# A nanobody on an acidic helical surface

A protein surface that mixes carboxylates with exposed hydrophobic side chains poses a double problem. A binder must cover the nonpolar groups while compensating the neighbouring acids for the water they lose. The target here, a helix-turn-helix domain protein from Bacteroidota, presented such a surface, with glutamate-rich helices flanked by loops bearing phenylalanine, methionine and proline.

Target sequence: MERIENNSDYYIALSKIESFIARGFDNLSVKETKELETLSLLVEQFETDKYPMPMQASITDVLQNIMHEKKMNKSQLSAFLEIPNSTLSSILNGKKKINMGIAKKLHSKLHIDGNLILETV

Starting nanobody: QVQLVESGGGLVQAGGSLRLSCAASRYTLNLMSMAWFRRAPGKEREFVAAISRTGGRTYYADSVKGRFTISRDHAKNTVSLQMNSLRPEDTAVYYCAIAISIRLAVLVQYADYWGQGTRVTVSA

Folding the sequences together gives this model.
Amino acid sequence: MERIENNSDYYIALSKIESFIARGFDNLSVKETKELETLSLLVEQFETDKYPMPMQASITDVLQNIMHEKKMNKSQLSAFLEIPNSTLSSILNGKKKINMGIAKKLHSKLHIDGNLILETV
Amino acid sequence: QVQLVESGGGLVQAGGSLRLSCAASRYTLNLMSMAWFRRAPGKEREFVAAISRTGGRTYYADSVKGRFTISRDHAKNTVSLQMNSLRPEDTAVYYCAIAISIRLAVLVQYADYWGQGTRVTVSA
Repeated sequence: MERIENNSDYYIALSKIESFIARGFDNLSVKETKELETLSLLVEQFETDKYPMPMQASITDVLQNIMHEKKMNKSQLSAFLEIPNSTLSSILNGKKKINMGIAKKLHSKLHIDGNLILETV
Repeated sequence: QVQLVESGGGLVQAGGSLRLSCAASRYTLNLMSMAWFRRAPGKEREFVAAISRTGGRTYYADSVKGRFTISRDHAKNTVSLQMNSLRPEDTAVYYCAIAISIRLAVLVQYADYWGQGTRVTVSA
């Protein structure tokens, strides 16, 4: 990967870095160690450009990050949250705002900070 | 395998200072962003501070801004957390972590690899 241009590239880079770490840093070739260094710099640059501090991530971004972190697809996440798949899809597409019922589930089931949820509704 | 070893924890009175250190045996931390987390008794793990791979960007939880400073020394292969003006609510086990994404560390308390932790106790 030579650059990160979008969120898809970003999560591909994160997944590849995670696979290197899981195998163990001592087990990487020189070529793989250089790739790990390159991917780490690309991730840092993308986060710096896209997500300045303070963190102003949308709830859509937070949910996409959680699906990546927990290795879930949309159907698995909607089942875990006990909400309809169509409702989750609408929220992820920006067509539906998070209501208080969904906000409580995000906080209680995924431990998302309540202030972040309230700031992004 | 990478092993992260935290040191510098202990007992301190309120208003005091401690400096935590994190080292990795035979591996350079220069490849990764690093973070500190803490877990207070009966509470969930929370983000404390993070430092970018280059050291050019640092991030702090609001509860520690102005009191804690994260730094890294590439030559010594260490990441440190200077904790000043300590309060009883800072009492926790402090964990050094490899955090591929600082964003995920802040938003969802996620890290890719964790140390065993060092206990900090702040007495009133």

All complexes were modelled, and the binding outcomes were predicted from those models, not measured. Residues are numbered sequentially along each chain, without an antibody numbering scheme. Each candidate was made from, and compared with, the best design so far, called the template.

## CDR1 and the centre of CDR3

The first candidate, Met32Leu, had an estimated affinity close to that of the template. In CDR1, methionine had rested against target Leu36, whereas leucine lay against target Phe25, and the backbone of binder Leu31 lost its hydrogen bond to target Ser40. One nonpolar contact apparently substituted for another. Met32 was kept.

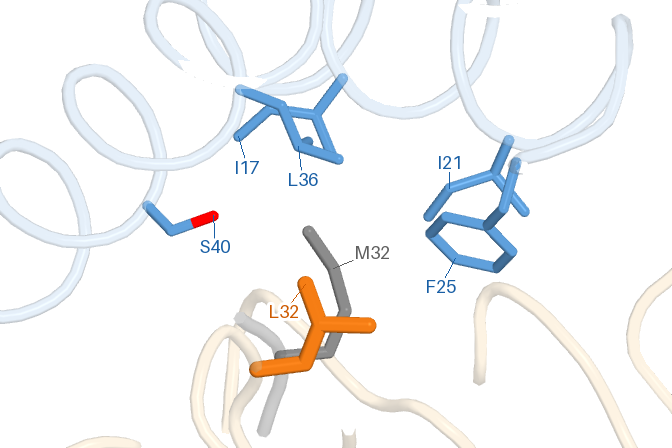
Met32Leu near target Ile21, Phe25 and Leu36, with the old side chain in gray, the new in orange and target residues in blue. In every panel, a dashed line is a polar contact in that particular model; the text counts only contacts that most of the models share.

Following Ser101Gly and Leu104Glu in CDR3, predicted affinity was maintained. Serine's hydrogen bonds to target Tyr10 and Glu47 disappeared, while glutamate settled against target Leu14 and His68, where leucine had made only glancing contacts. The pose shifted, and binder Arg103 gained a hydrogen bond to target Tyr51. Gains may have offset losses, and neither edit was adopted.

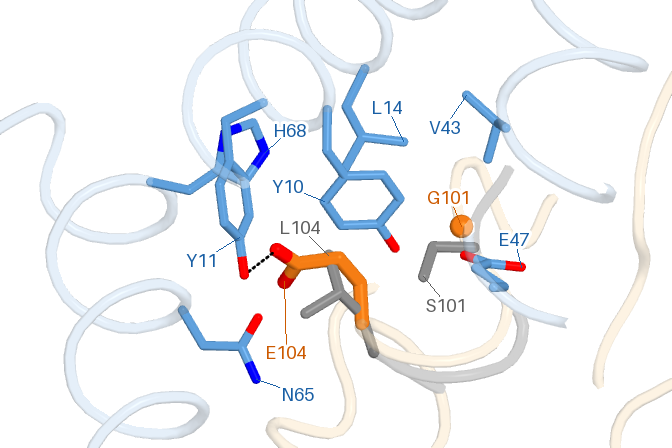
Ser101Gly and Leu104Glu with target Tyr10, Leu14, Glu47 and His68.

With Ile102Phe, computed affinity improved greatly over the template. Isoleucine had made a backbone hydrogen bond to target Glu47, which phenylalanine only brushed, so the local contacts did not explain the gain. The pose changed, however: binder Met32 reached target Ile21, and binder Thr54 added packing and a backbone hydrogen bond to target Glu44. The aromatic ring may have helped seat the loops as a group. This candidate became the template.

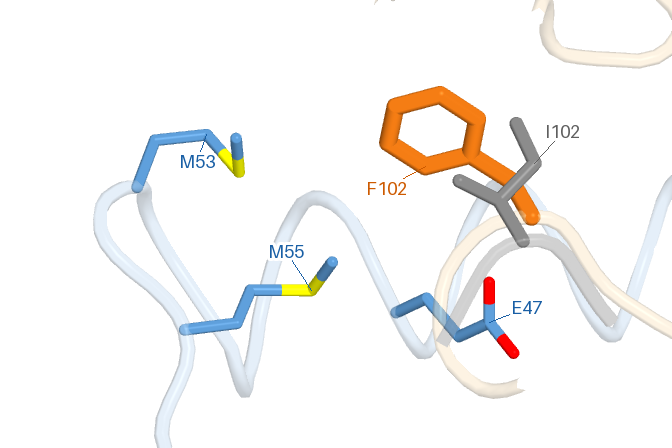
Ile102Phe with target Glu47, Met53 and Met55.

## CDR2 and the helix bearing target Glu44

The predicted effect of Arg57Asp with Leu104Ile was negative. In CDR2, arginine had lain on target Thr48 and hydrogen-bonded to the backbone of target Tyr51, but aspartate found no lasting partner. Binder position 104 moved from target Asp61 to Asn65, the pose shifted, and binder Ser52 lost its hold on target Glu44. Replacing a long cation with a short anion near an acidic helix was a plausible cause, although the edits were not separated. Both were dropped.

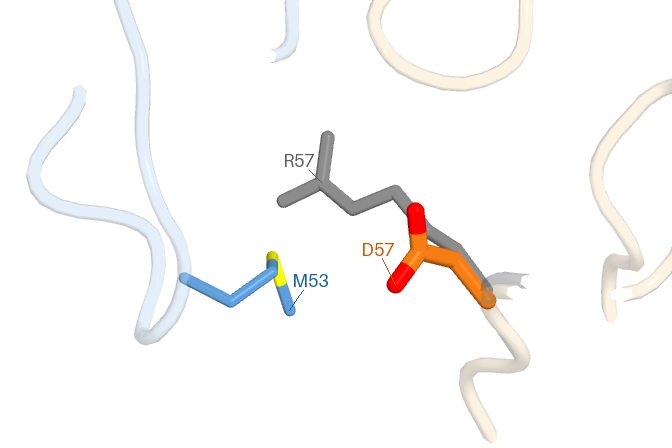
Arg57Asp near target Met53, with the old binder superimposed on the new pose.

When Thr54Tyr was applied, binding was expected to weaken. Threonine had packed against target Glu44 and hydrogen-bonded to it through both backbone and side chain. Tyrosine leaned on target Leu41 instead, and binder Arg53 lost its salt bridge to target Glu37. The ring was probably too large to reproduce threonine's close polar fit, and new packing elsewhere did not compensate. Thr54 stayed.

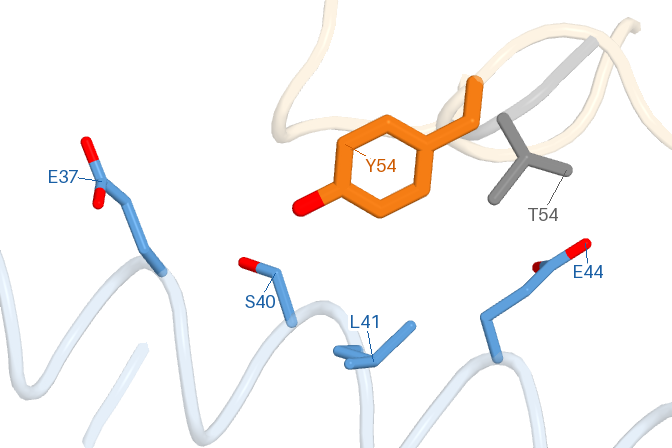
Thr54Tyr with target Glu37, Ser40, Leu41 and Glu44.

The Ser52Arg variant's affinity was estimated to be lower than the template's. Arginine still touched target Glu44 but lacked serine's hydrogen bond and formed no salt bridge. The neighbouring binder Arg53 also lost its backbone hydrogen bond to that glutamate. Crowding of the loop seemed to outweigh any attraction between opposite charges, and serine was retained.

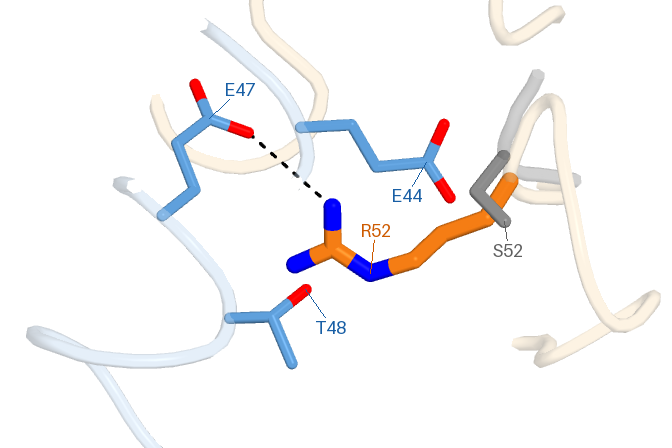
Ser52Arg with target Glu44, Glu47 and Thr48.

## The CDR3 flank and the edge of CDR2

After Leu104Glu alone, modelled affinity held at the template's level. Leucine had lain against target Asp61, while glutamate sat close to the like charge of target Glu69. Elsewhere, binder Ile100 gained contact with target Ile21, and binder Tyr110 lost a hydrogen bond to target Glu18. Tolerance of an acid suggested that position 104 was only loosely confined. The template was unchanged.

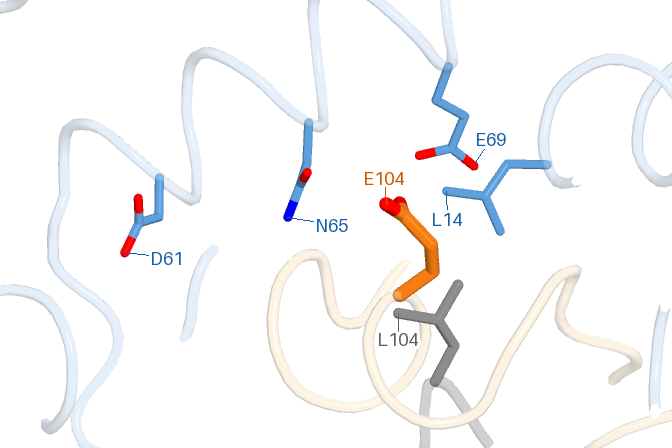
Leu104Glu with target Leu14, Asp61, Asn65 and Glu69.

With Gly56Arg and Leu104His together, predicted affinity improved over the template. Position 56 in CDR2 only grazed target Glu44 before and after, and histidine exchanged leucine's contact with target Asp61 for slight ones with Glu47 and Gln64. New packing appeared nearby, with binder Tyr59, Phe102 and Leu107 meeting target Met55, Pro54 and Asp61, respectively. Added positive charge may have suited the acidic surface, but neither edit could be credited alone. Both were carried forward.

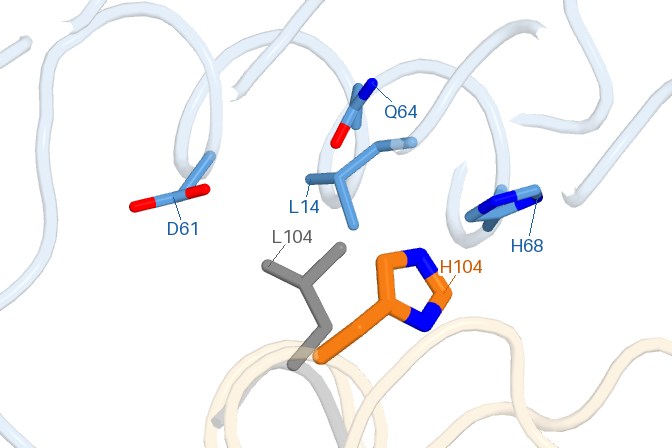
Leu104His with target Leu14, Asp61, Gln64 and His68.

## Around target Glu44 and Glu47

The computed effect of Thr54Asn on binding was neutral. Asparagine preserved the packing and backbone hydrogen bond to target Glu44, though not the side-chain bond. Binder Ser52 also let go of that glutamate, while binder Arg53 gained a salbridge-forming position against it. The carboxylate could apparently change partners at little cost. The template kept threonine.

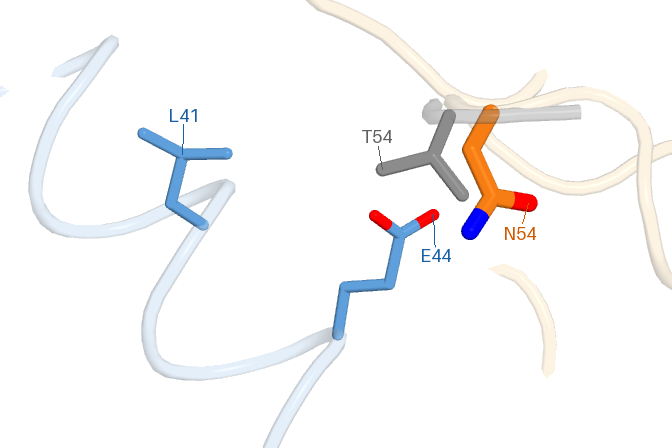
Thr54Asn with target Leu41 and Glu44.

When Ser101Asp was introduced, binding was predicted to weaken sharply. Serine had hydrogen-bonded to target Glu47. Aspartate bonded to target Tyr10 and pressed against Leu14, Val43 and Glu47, bringing two carboxylates together in partly nonpolar surroundings. The pose shifted, and binder Arg53 lost hydrogen bonds to target Glu37 and Ser40. Since glycine had been tolerated here in an earlier pair, the added charge was a likelier cause than the missing hydroxyl. The edit was rejected.

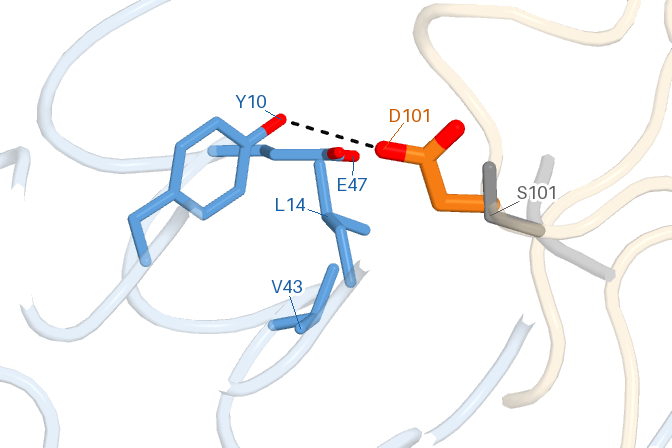
Ser101Asp with target Tyr10, Leu14, Val43 and Glu47.

## The target's methionine and proline loop and its surroundings

The candidate carrying Thr54Val and Tyr59Phe had an estimated affinity below the template's. Each edit removed a hydroxyl from CDR2. Valine still lay against target Glu44 but made neither of threonine's hydrogen bonds, and the ring at binder position 59 moved from target Met55 to Met53, Pro54 and Gln56. Poorer hydrogen bonding to the glutamate offered a reasonable explanation, though either edit could have contributed. Neither was kept.

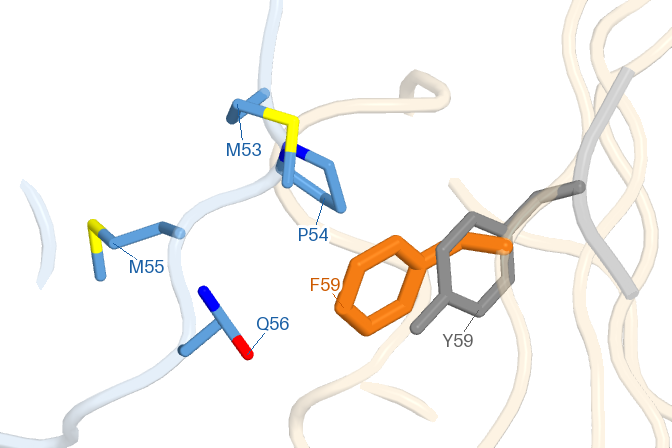
Tyr59Phe with target Met53, Pro54, Met55 and Gln56.

Following Leu107Thr, predicted affinity increased relative to the template. This CDR3 leucine had spread across target Pro54, Met55, Gln56, Ala57 and Asp61, whereas threonine merely skimmed Met55 and Gln56. Elsewhere some contacts were lost, but binder Leu29, Tyr59 and Ile98 gained packing with target Phe25, Met53 and Ile21, respectively. A smaller, more polar side chain may have let the rest of the interface settle. This candidate became the template.

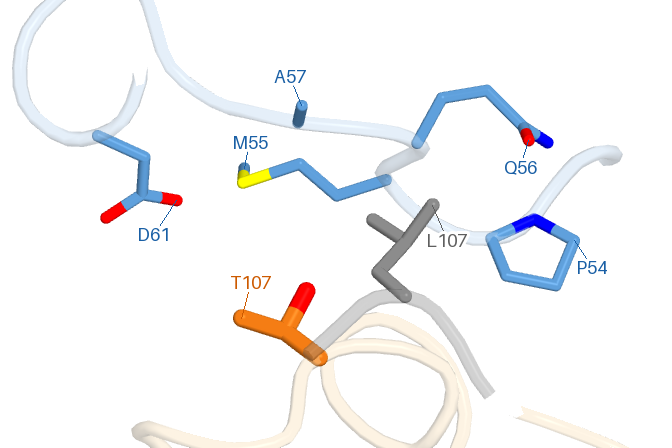
Leu107Thr with target Pro54, Met55, Gln56, Ala57 and Asp61.

With Met32Leu and Thr54Ser, computed affinity diminished. Leucine kept methionine's contact with target Phe25 but traded Leu36 for Ile21. Serine made both of threonine's hydrogen bonds to target Glu44, yet neither it nor binder Ser52 packed against that residue. Met32Leu had been neutral by itself, which cast suspicion on the loss of threonine's methyl group, although that comparison came from an earlier template. Both edits were set aside.

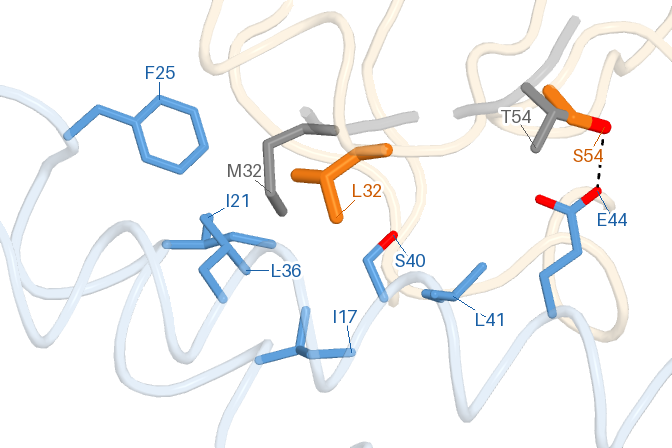
Met32Leu and Thr54Ser with target Ile21, Phe25, Leu36 and Glu44.

The predicted effect of Phe102Ile, which restored the starting residue, was strongly negative. Phenylalanine had rested on target Pro54, while isoleucine made only marginal contact with it and with target Glu47. Farther away, binder Leu29 and Leu31 lost packing with target Phe25 and Leu36, and binder Arg53 lost its hydrogen bond to target Ser40. Position 102 again seemed to influence the seating of the other loops. Phenylalanine remained.

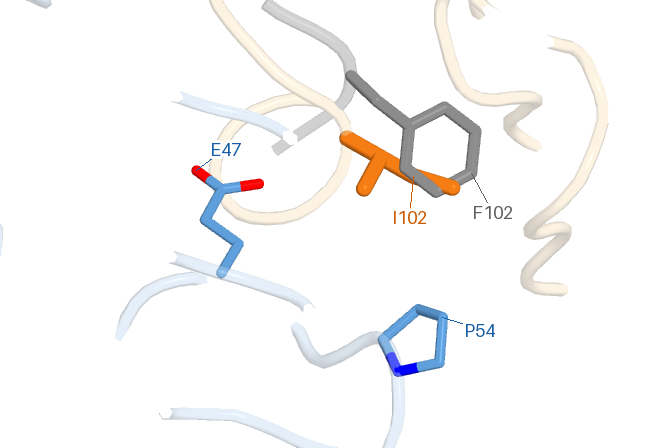
Phe102Ile with target Glu47 and Pro54.

When Arg103Phe was applied, binding was expected to weaken. Phenylalanine preserved arginine's backbone hydrogen bonds and its packing against target Glu47, Tyr51 and Met55, and it added contacts with target Met53 and Pro54. The contacts therefore did not account for the decline. Loss of a positive charge beside an acidic surface was one possible reason. Arginine was kept.

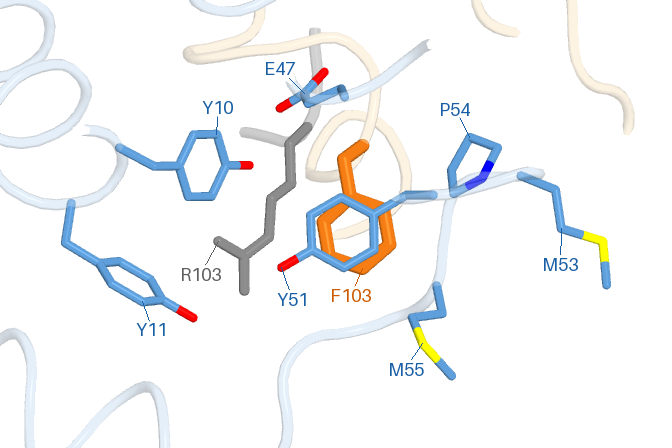
Arg103Phe with target Glu47, Tyr51, Met53, Pro54 and Met55.

The Phe102Leu variant's affinity was estimated to be far lower than the template's. Leucine still lay against target Pro54, yet binder Leu29, Leu31 and Arg53 lost the same contacts as with isoleucine. Touching the proline was evidently insufficient. Aromatic faces often pair well with proline rings, and the flat shape may have supplied a fit that neither branched side chain could match. The template stood.

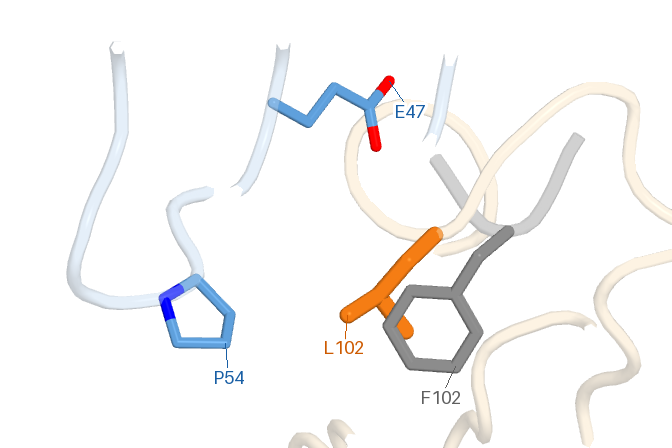
Phe102Leu with target Glu47 and Pro54.

## The interface as a whole

The best design was the template established by Leu107Thr, which also carried Gly56Arg, Ile102Phe and Leu104His. Its predicted binding was far better than that of the starting nanobody, and its interface was modelled with confidence.

Final sequence: QVQLVESGGGLVQAGGSLRLSCAASRYTLNLMSMAWFRRAPGKEREFVAAISRTGRRTYYADSVKGRFTISRDHAKNTVSLQMNSLRPEDTAVYYCAIAISFRHAVTVQYADYWGQGTRVTVSA

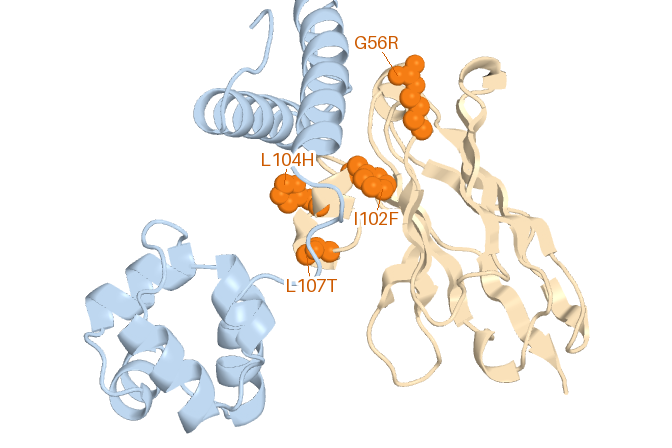
The final complex, with the target in pale blue, the binder in pale orange and side chains that differ from the start as orange spheres.

The predictions favored a polar centre held between two nonpolar patches. On one side, binder Leu29, Leu31, Met32, Ile98 and Ile100 covered the patch formed by target Leu14, Ile21, Phe25 and Leu36. On the other, binder Tyr59, Phe102, Arg103 and Val106 met the target loop around Pro54. The clearest preference was for phenylalanine at binder position 102, where both aliphatic alternatives carried large predicted penalties.

At the centre, the models favored compact hydrogen-bonding residues on the binder: Ser52 and Thr54 against target Glu44, with asparagine an acceptable substitute at 54, and Ser101 against target Glu47. They also favored arginine at binder position 103, probably arginine at 57, and the Arg56 and His104 pair. Threonine was preferred to leucine at 107 despite touching less of the target. The changes to avoid, by these predictions, were an acid at 101, bulky side chains at 52 or 54, removal of the arginines at 57 and 103, and loss of the aromatic ring at 102.